An arginine on a strand, just past a loop of prolines, glycines and a glutamate, is the landmark of this site on pyrimidine/purine nucleoside phosphorylase from Rhodopirellula baltica.

Target sequence: MQVNEYFDGNVTSIAFENGEGRATSGVMLVGDYEFGTSEKELMKIVSGKLEAKLPGEPGFRAYPAGSEFRIDANQKFQVRVIEPTAYLCFYS

Starting antibody Fv: VH: QVQLVQSGAEVKKPGASVKVSCKASGYTFTDSYTNWVRQAPGQGLEWMGEIEDDYGYTYYDEKFQGRVTMTRDTSISTAYMELSRLRSDDTAVYYCARAIDEEDFSLAYWGQGTTVTVSS VL: DIQMTQSPSFLSASVGDRVTITCRASQSVSSYLAWYQQKPEKAPKRLIYKASTLQSGVPSRFSGSGSGTEFTLTISSLQPEDFATYYCQQDYAPGQTFGQGTKLEIK

Structure prediction before any mutation:
């Protein structure tokens, strides 16, 4: 399995693909991060809590476990991880 | 300058559906979220859901999940809220509301309200 | 969902009084809290956003304070036109929930 590490291992994911498409399953530790997208992303928060400032939005919104958000391709967004967070991300 | 104009009052029977429109003018429609808030007679404000106007992503309050559909037509700067399987306790004034770009998500602009009466 | 609880639900006061309405969130909403005034048969009007920022055109006798889970709306010298119902709302998370409202009557 391909393991991806970001921000000195504070964000780590495992790539996979199934009937729902190409995806990563990962964990973000508490911290502030900026991510870029090359494809559309669907972020599903499985456990934990983060805040995200999505492109074009006036500020951060909280995304607890069970919530999701989408980002278009070729965008940047900021994330504040409030507690260690497990997630799924689907690419299209 | 910024204006939200809603469709007119509706009278419906139980089991029917209602679709309320909200036309925006005076700013770029695709820069914000359209929120829907209702208020039953003598009651408080009840948030129903939101739609991101550019991409159409929605988030509904759990109470309305399965009965509400929020859509928009960006070509005419208009958002829509449809509520199905109406009951008498859906009688309320329905508001659309929007945030000011670059401030926060709170609701700076409100439509005039649309009265929906559901009577048996 | 983040629950918002206002107190008091009903308040009666005299012209010139200082009035304080409080709003409590079930979890931190940082400073993402707004206050609205609603008069009978009218749409709500935003008074305060980001907890303490006064909306343009709103009289300076209105002020907001707080962060996290506890917030207040203060009217420093109550006027007859301030008879209304007041609502708080969190806009920190999707599901922008309102408090139940505070009805203010002027004696």
């Amino acid at each position: 399995m391909q393991v991806n590490e970001y921000f000195d291992g504070n964000v780590t994911s495992i790539a996979f693909e199934n009937g729902e498409g190409r995806a990563t399953s990962g964990v973000m530790l508490v911290g502030d991060y900026e991510f870029g997208t090359s494809e559309k992303e669907l972020m599903k928060i499985v456990s934990g809590k983060l805040e995200a400032k999505l492109p074009g939005e006036p500020g951060f919104r909280a995304y607890p476990a069970g919530s999701e958000f989408r980002i278009d391709a070729n965008q940047k967004f900021q994330v504040r991880v409030i507690e260690p967070t497990a997630y799924l991300c689907f690419y299209s | 300058q910024v204006q939200l104009v809603q469709s007119g009052a509706e009278v419906k029977k139980p089991g029917a559906s209602v679709k309320v429109s909200c036309k925006a003018s005076g700013y770029t429609f695709t820069d914000s979220y359209t929120n829907w808030v209702r208020q039953a007679p003598g009651q408080g404000l009840e948030w129903m859901g939101e739609i991101e106007d550019d991409y159409g992503y929605t988030y509904y309050d759990e109470k309305f999940q399965g009965r509400v559909t929020m859509t928009r037509d960006t070509s005419i700067s208009t958002a829509y809220m449809e509520l199905s399987r109406l009951r008498s306790d859906d009688t309320a004034v329905y508001y659309c509301a929007r945030a000011i770009d670059e401030e926060d998500f709170s609701l700076a602009y409100w439509g005039q309200g649309t009265t929906v009466t559901v009577s048996s | 969902d983040i629950q918002m609880t206002q107190s008091p639900s009903f308040l009666s006061a005299s012209v010139g009084d200082r009035v304080t309405i409080t709003c409590r969130a079930s979890q931190s909403v940082s400073s993402y809290l707004a206050w609205y005034q609603q008069k009978p048969e009218k749409a709500p009007k935003r008074l305060i956003y980001k907890a303490s920022t006064l909306q343009s055109g709103v009289p300076s006798r209105f002020s907001g304070s707080g962060s996290g889970t506890e917030f207040t709306l203060t009217i420093s010298s109550l006027q007859p036109e301030d008879f209304a119902t007041y609502y708080c709302q969190q806009d920190y998370a999707p599901g922008q929930t309102f408090g139940q409202g505070t009805k203010l009557e002027i004696k």

All structures and effects on binding described here are computed, not measured. Binder residues carry H: or L: for the heavy or light chain, target residues have no prefix, and numbering is sequential along each chain. Each round modifies the working design, the best one so far.

Round 1 combines H:E50Q with L:Y92W, and predicted binding is weaker. The replacements remove a charge from CDR-H2 and enlarge a ring in CDR-L3. Neither this variant nor the start can be placed reliably on the target, so contacts offer no explanation. The start remains the working design.

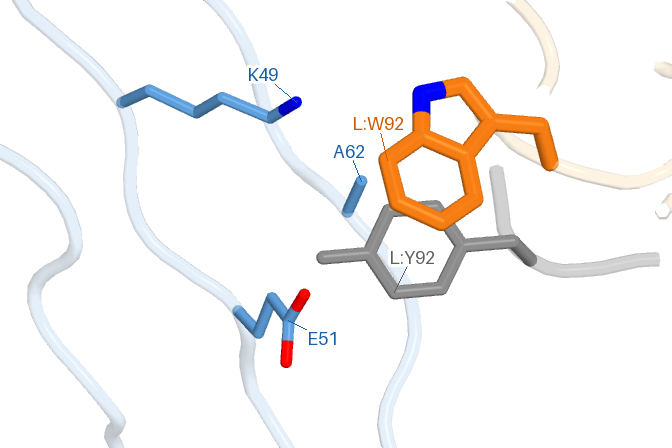
L:Y92W with target K49, E51 and A62, showing the old side chain in gray, the new in orange and target residues in blue. Each close-up shows one of several predicted models, with close polar atoms joined by dashes; the text counts only contacts that most of the models share.

Round 2 makes L:P94V alone, and predicted binding is far stronger. The binder now adopts a definite position, with L:V94 against R61 and Y63 and its backbone hydrogen-bonded to that of A62. Proline lacks an amide hydrogen and restricts the backbone, so valine plausibly frees CDR-L3 to pair with this strand. The replacement is kept.

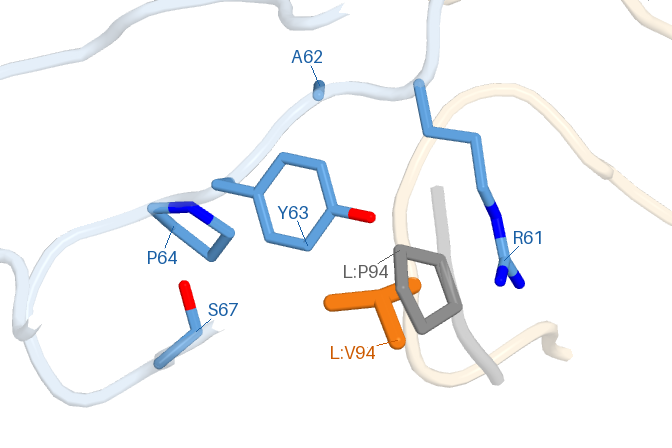
L:P94V with target R61, A62, Y63, P64 and S67.

Round 3 pairs H:A99V with L:Y92F, which is expected to hurt. Without its hydroxyl, L:F92 gives up a hydrogen bond to E51, though it still lies against E51 and A62 and now reaches F60. Neither residue at H:99 holds a lasting target contact. Either replacement could be responsible, and the pair is dropped.

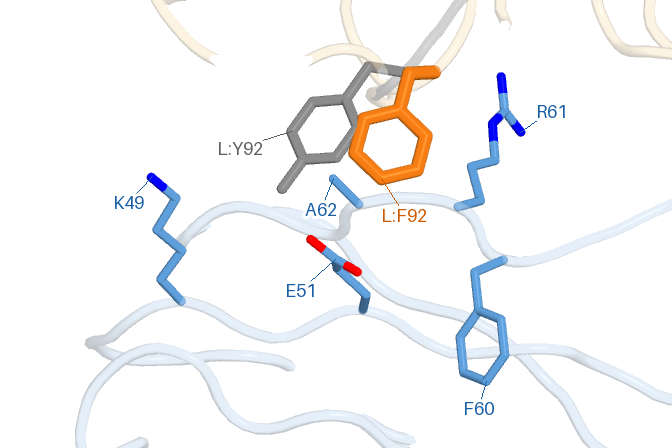
L:Y92F with target E51, F60, R61 and A62.

In round 4, L:Y92F with L:A93V is superior by the score. Phenylalanine again forgoes the E51 hydrogen bond, this time adding contact with F60 and R61. L:A93 only grazes R61 and A62, whereas valine rests on P64, although L:V94 loses its contact with R61. Broader nonpolar coverage may explain the gain, and the contrast with round 3 shows that the accompanying replacement matters. Both are carried forward.

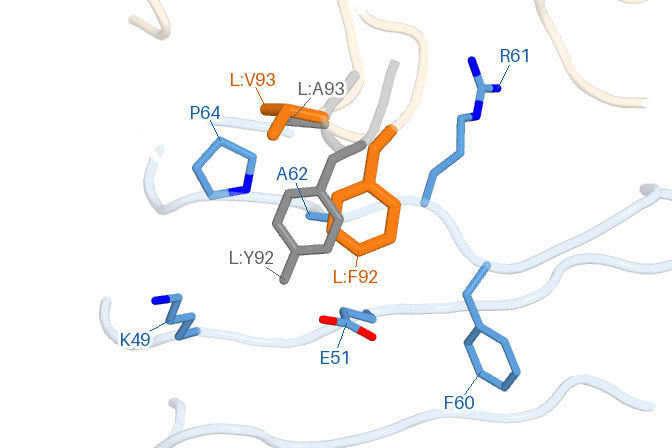
L:Y92F and L:A93V with target E51, F60, R61, A62 and P64.

Round 5 introduces H:D101L and H:F105W, giving stronger predicted binding. In CDR-H3, tryptophan keeps phenylalanine's contacts with E57, P58 and R61, extends to G59 and hydrogen-bonds to E57. H:101 stays peripheral, but removing its negative charge near this acidic loop could also contribute. Both join the working design.

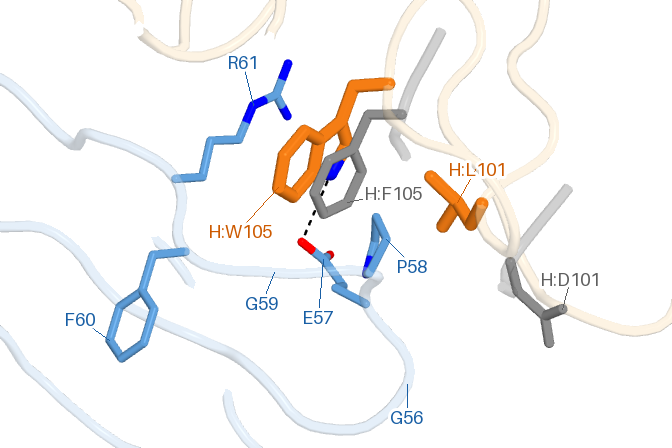
H:F105W and H:D101L with target E57, P58, G59 and R61.

With H:E50Q and L:V94S in round 6, predicted binding is far weaker. Glutamine cannot reproduce the salt bridge from H:E50 to R61, and serine offers R61 and Y63 less nonpolar surface than valine. The binder no longer has a trustworthy placement, so these explanations are tentative and cannot be separated. Neither replacement is kept.

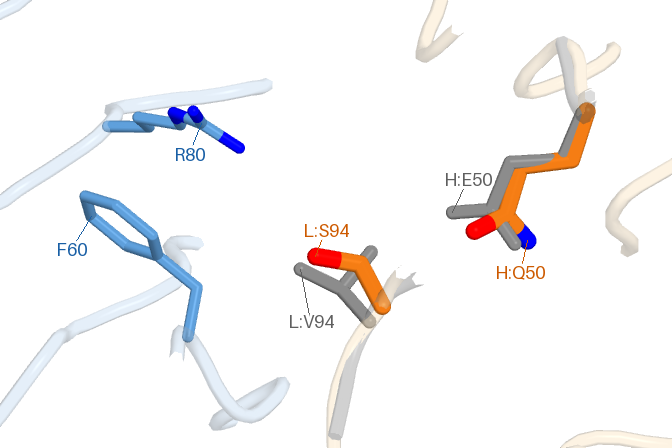
L:V94S and H:E50Q with target F60 and R80, the old binder superimposed on the new pose.

Round 7 brings H:E52R and H:Y55N, which together are expected to help. H:E52 has no stable partner, but arginine forms a salt bridge with E57 and a hydrogen bond to the P55 backbone. Asparagine surrenders the tyrosine's packing against K40, R70 and D72 and its hydrogen bond to D72, while nearby H:Y57 takes over at D72. The new charge pair probably outweighs a partly compensated loss. Both are adopted.

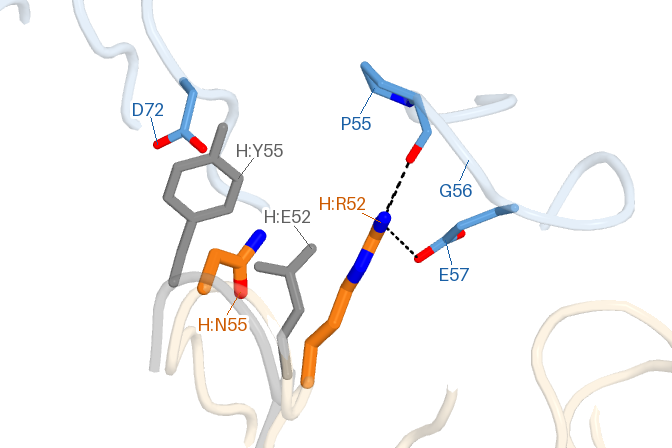
H:Y55N and H:E52R with target P55, G56, E57 and D72, the old binder superimposed on the new pose.

Round 8, H:Y57E with H:L101S, is inferior by the score. Tyrosine lies along R70, I71 and D72, whereas glutamate forms a salt bridge with R70 but sits close to the similarly charged E68. Serine remains marginal near P58, and H:R52 loses its bond to P55. Repulsion and lost ring packing may cost more than the bridge supplies. The working design stands.

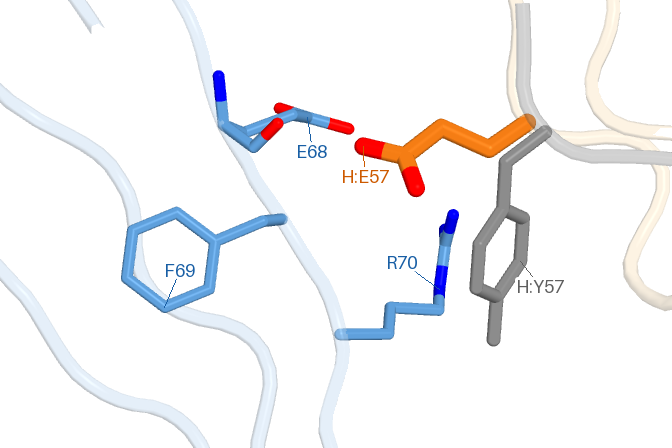
H:Y57E with target E68, F69 and R70, the old binder superimposed on the new pose.

Round 9 tests H:Y59R and H:W105M, leaving predicted binding about the same. At H:59, contact with S67 gives way to a hydrogen bond to the E68 backbone and a positive charge close to R61. Methionine covers P58 and R61 but not E57 or G59, and H:Y33 gains a hydrogen bond to R61. Gains and losses may cancel, and the pair is set aside.

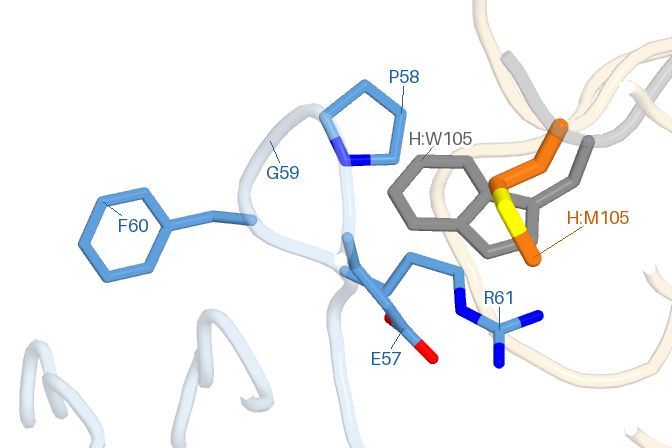
H:W105M with target E57, P58, G59 and R61.

In round 10, H:Y33Q and L:V93F are roughly neutral by the score. Glutamine in CDR-H1 loses the tyrosine's hydrogen bond and packing with E57, while phenylalanine meets A62 and P64 just as valine does. Either both positions are tolerant or the effects offset each other. Neither replacement is retained.

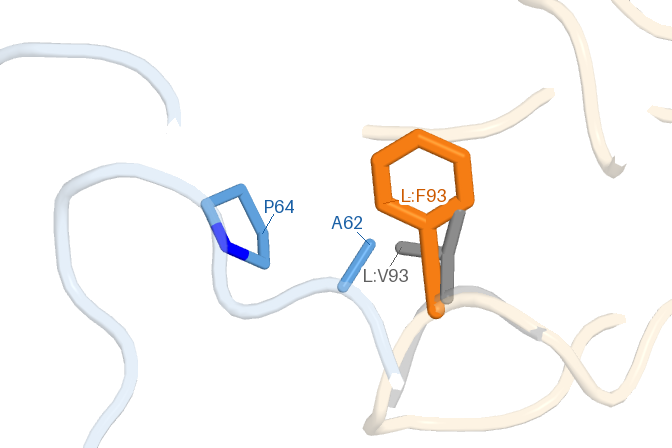
L:V93F with target A62 and P64.

Round 11 makes H:D104L, with little change in predicted binding. Leucine settles against P58, which aspartate only brushes, but H:Y33 loses packing with E57 and L:V94 with R61. An added nonpolar contact need not be a net gain, and H:D104 stays.

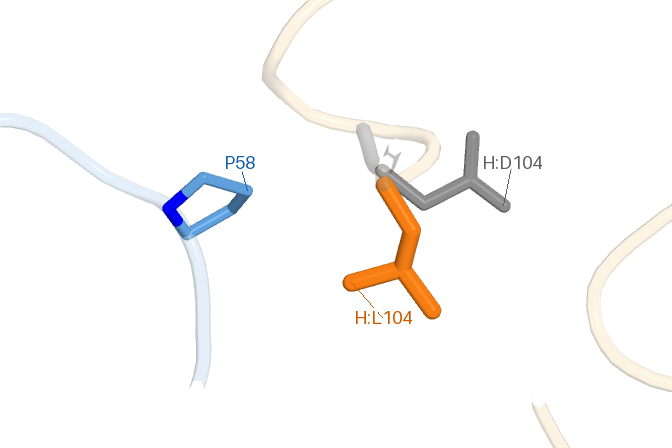
H:D104L with target P58.

Round 12 combines H:R52F and H:W105F and is expected to hurt greatly. Phenylalanine at H:52 finds no lasting partner, forfeiting the E57 salt bridge and the P55 hydrogen bond. The smaller ring at H:105 misses G59, while H:Y57 lets go of D72 and the like-charged H:D54 approaches it. Since round 9 tolerates losing G59, suspicion falls more on the missing arginine, though it is not isolated. Both are discarded.

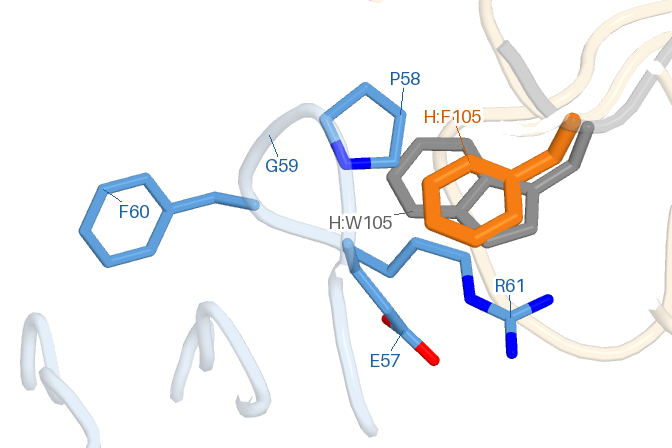
H:W105F with target E57, P58, G59 and R61.

Round 13 applies H:L101D and L:F92Y, and the result is far inferior by the score. Tyrosine regains its hydrogen bond to E51 but loses F60 and R61. Aspartate hardly contacts the target, yet returns negative charge to the neighbourhood of E57. Reduced packing and repulsion may both contribute, and the working design is unchanged.

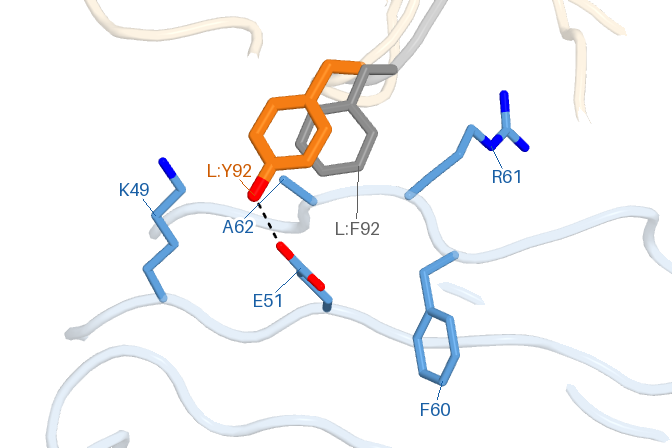
L:F92Y with target K49, E51, F60, R61 and A62.

For H:E103L and L:V93D in round 14, predicted binding is weaker. H:103 only skims P58 in either form. Aspartate at L:93 keeps P64 but loses A62, and neighbouring L:F92 slips off F60. A carboxylate probably suits this nonpolar patch poorly, and the pair is rejected.

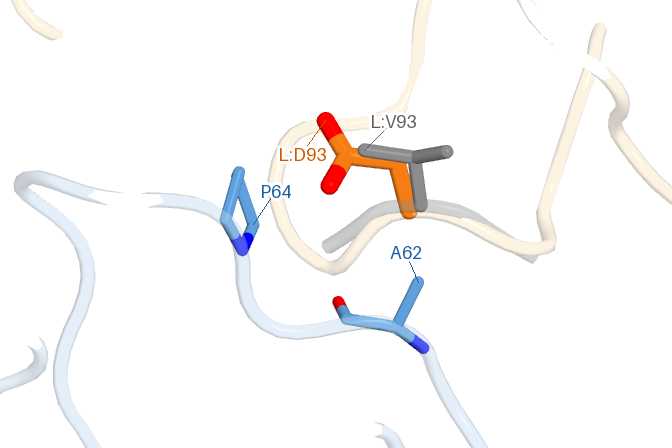
L:V93D with target A62 and P64.

Round 15 pairs H:W105Y with L:F92Y and is inferior by the score. H:Y105 hydrogen-bonds to E57 and the G59 backbone, and L:Y92 to E51. However, the former loses packing with G59 and the latter with F60 and R61. Surface hydrogen bonds compete with water and may not repay lost packing. Neither replacement is kept.

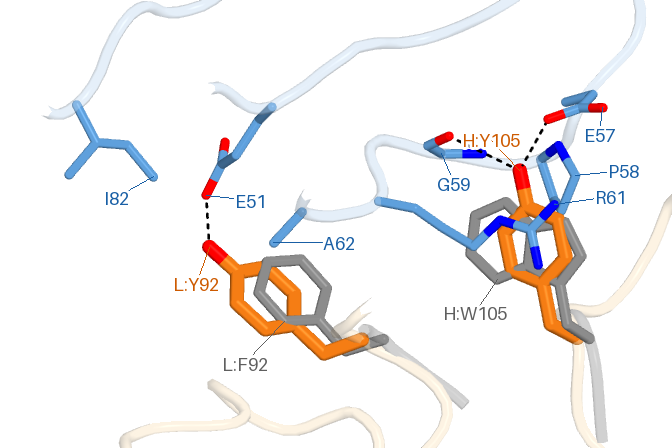
H:W105Y and L:F92Y with target E51, E57, P58, G59, R61 and A62.

The best design overall is the one from round 7, with far stronger predicted binding than the start and a confidently modelled interface. It carries H:E52R, H:Y55N, H:D101L, H:F105W, L:Y92F, L:A93V and L:P94V.

Final sequence: VH: QVQLVQSGAEVKKPGASVKVSCKASGYTFTDSYTNWVRQAPGQGLEWMGEIRDDNGYTYYDEKFQGRVTMTRDTSISTAYMELSRLRSDDTAVYYCARAILEEDWSLAYWGQGTTVTVSS VL: DIQMTQSPSFLSASVGDRVTITCRASQSVSSYLAWYQQKPEKAPKRLIYKASTLQSGVPSRFSGSGSGTEFTLTISSLQPEDFATYYCQQDFVVGQTFGQGTKLEIK

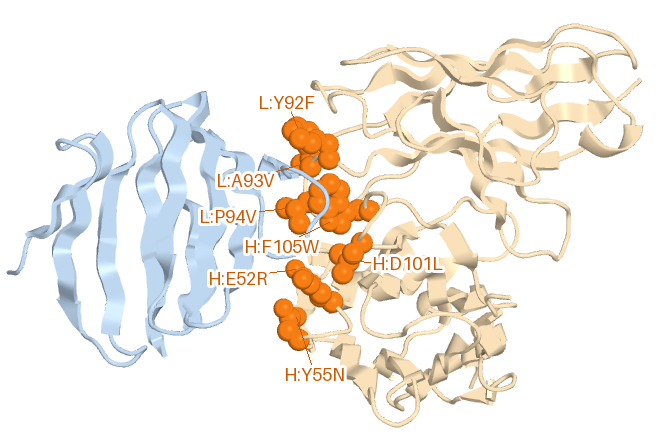
The final complex, with the target in pale blue, the binder in pale orange and side chains that differ from the start as orange spheres.

For this target, the predictions favor a CDR-L3 that pairs its backbone with A62 and covers the surrounding surface with nonpolar side chains: phenylalanine at L:92, valine or perhaps phenylalanine at L:93, and valine at L:94, the only gain traced to a single replacement. From the heavy chain they favor complementary charges, H:E50 for R61 and H:R52 for E57, and a large hydrophobic residue at H:105 across P58 and R61. An aromatic H:Y57 suits the stretch from R70 to D72, while H:Y33 and H:Y59 appear more replaceable.

The predictions argue against proline at L:94. On the less direct evidence of paired replacements, they also discourage serine there, removing either salt bridge, placing acids at H:57, H:101 or L:93, and giving up packing at L:92 for a hydrogen bond.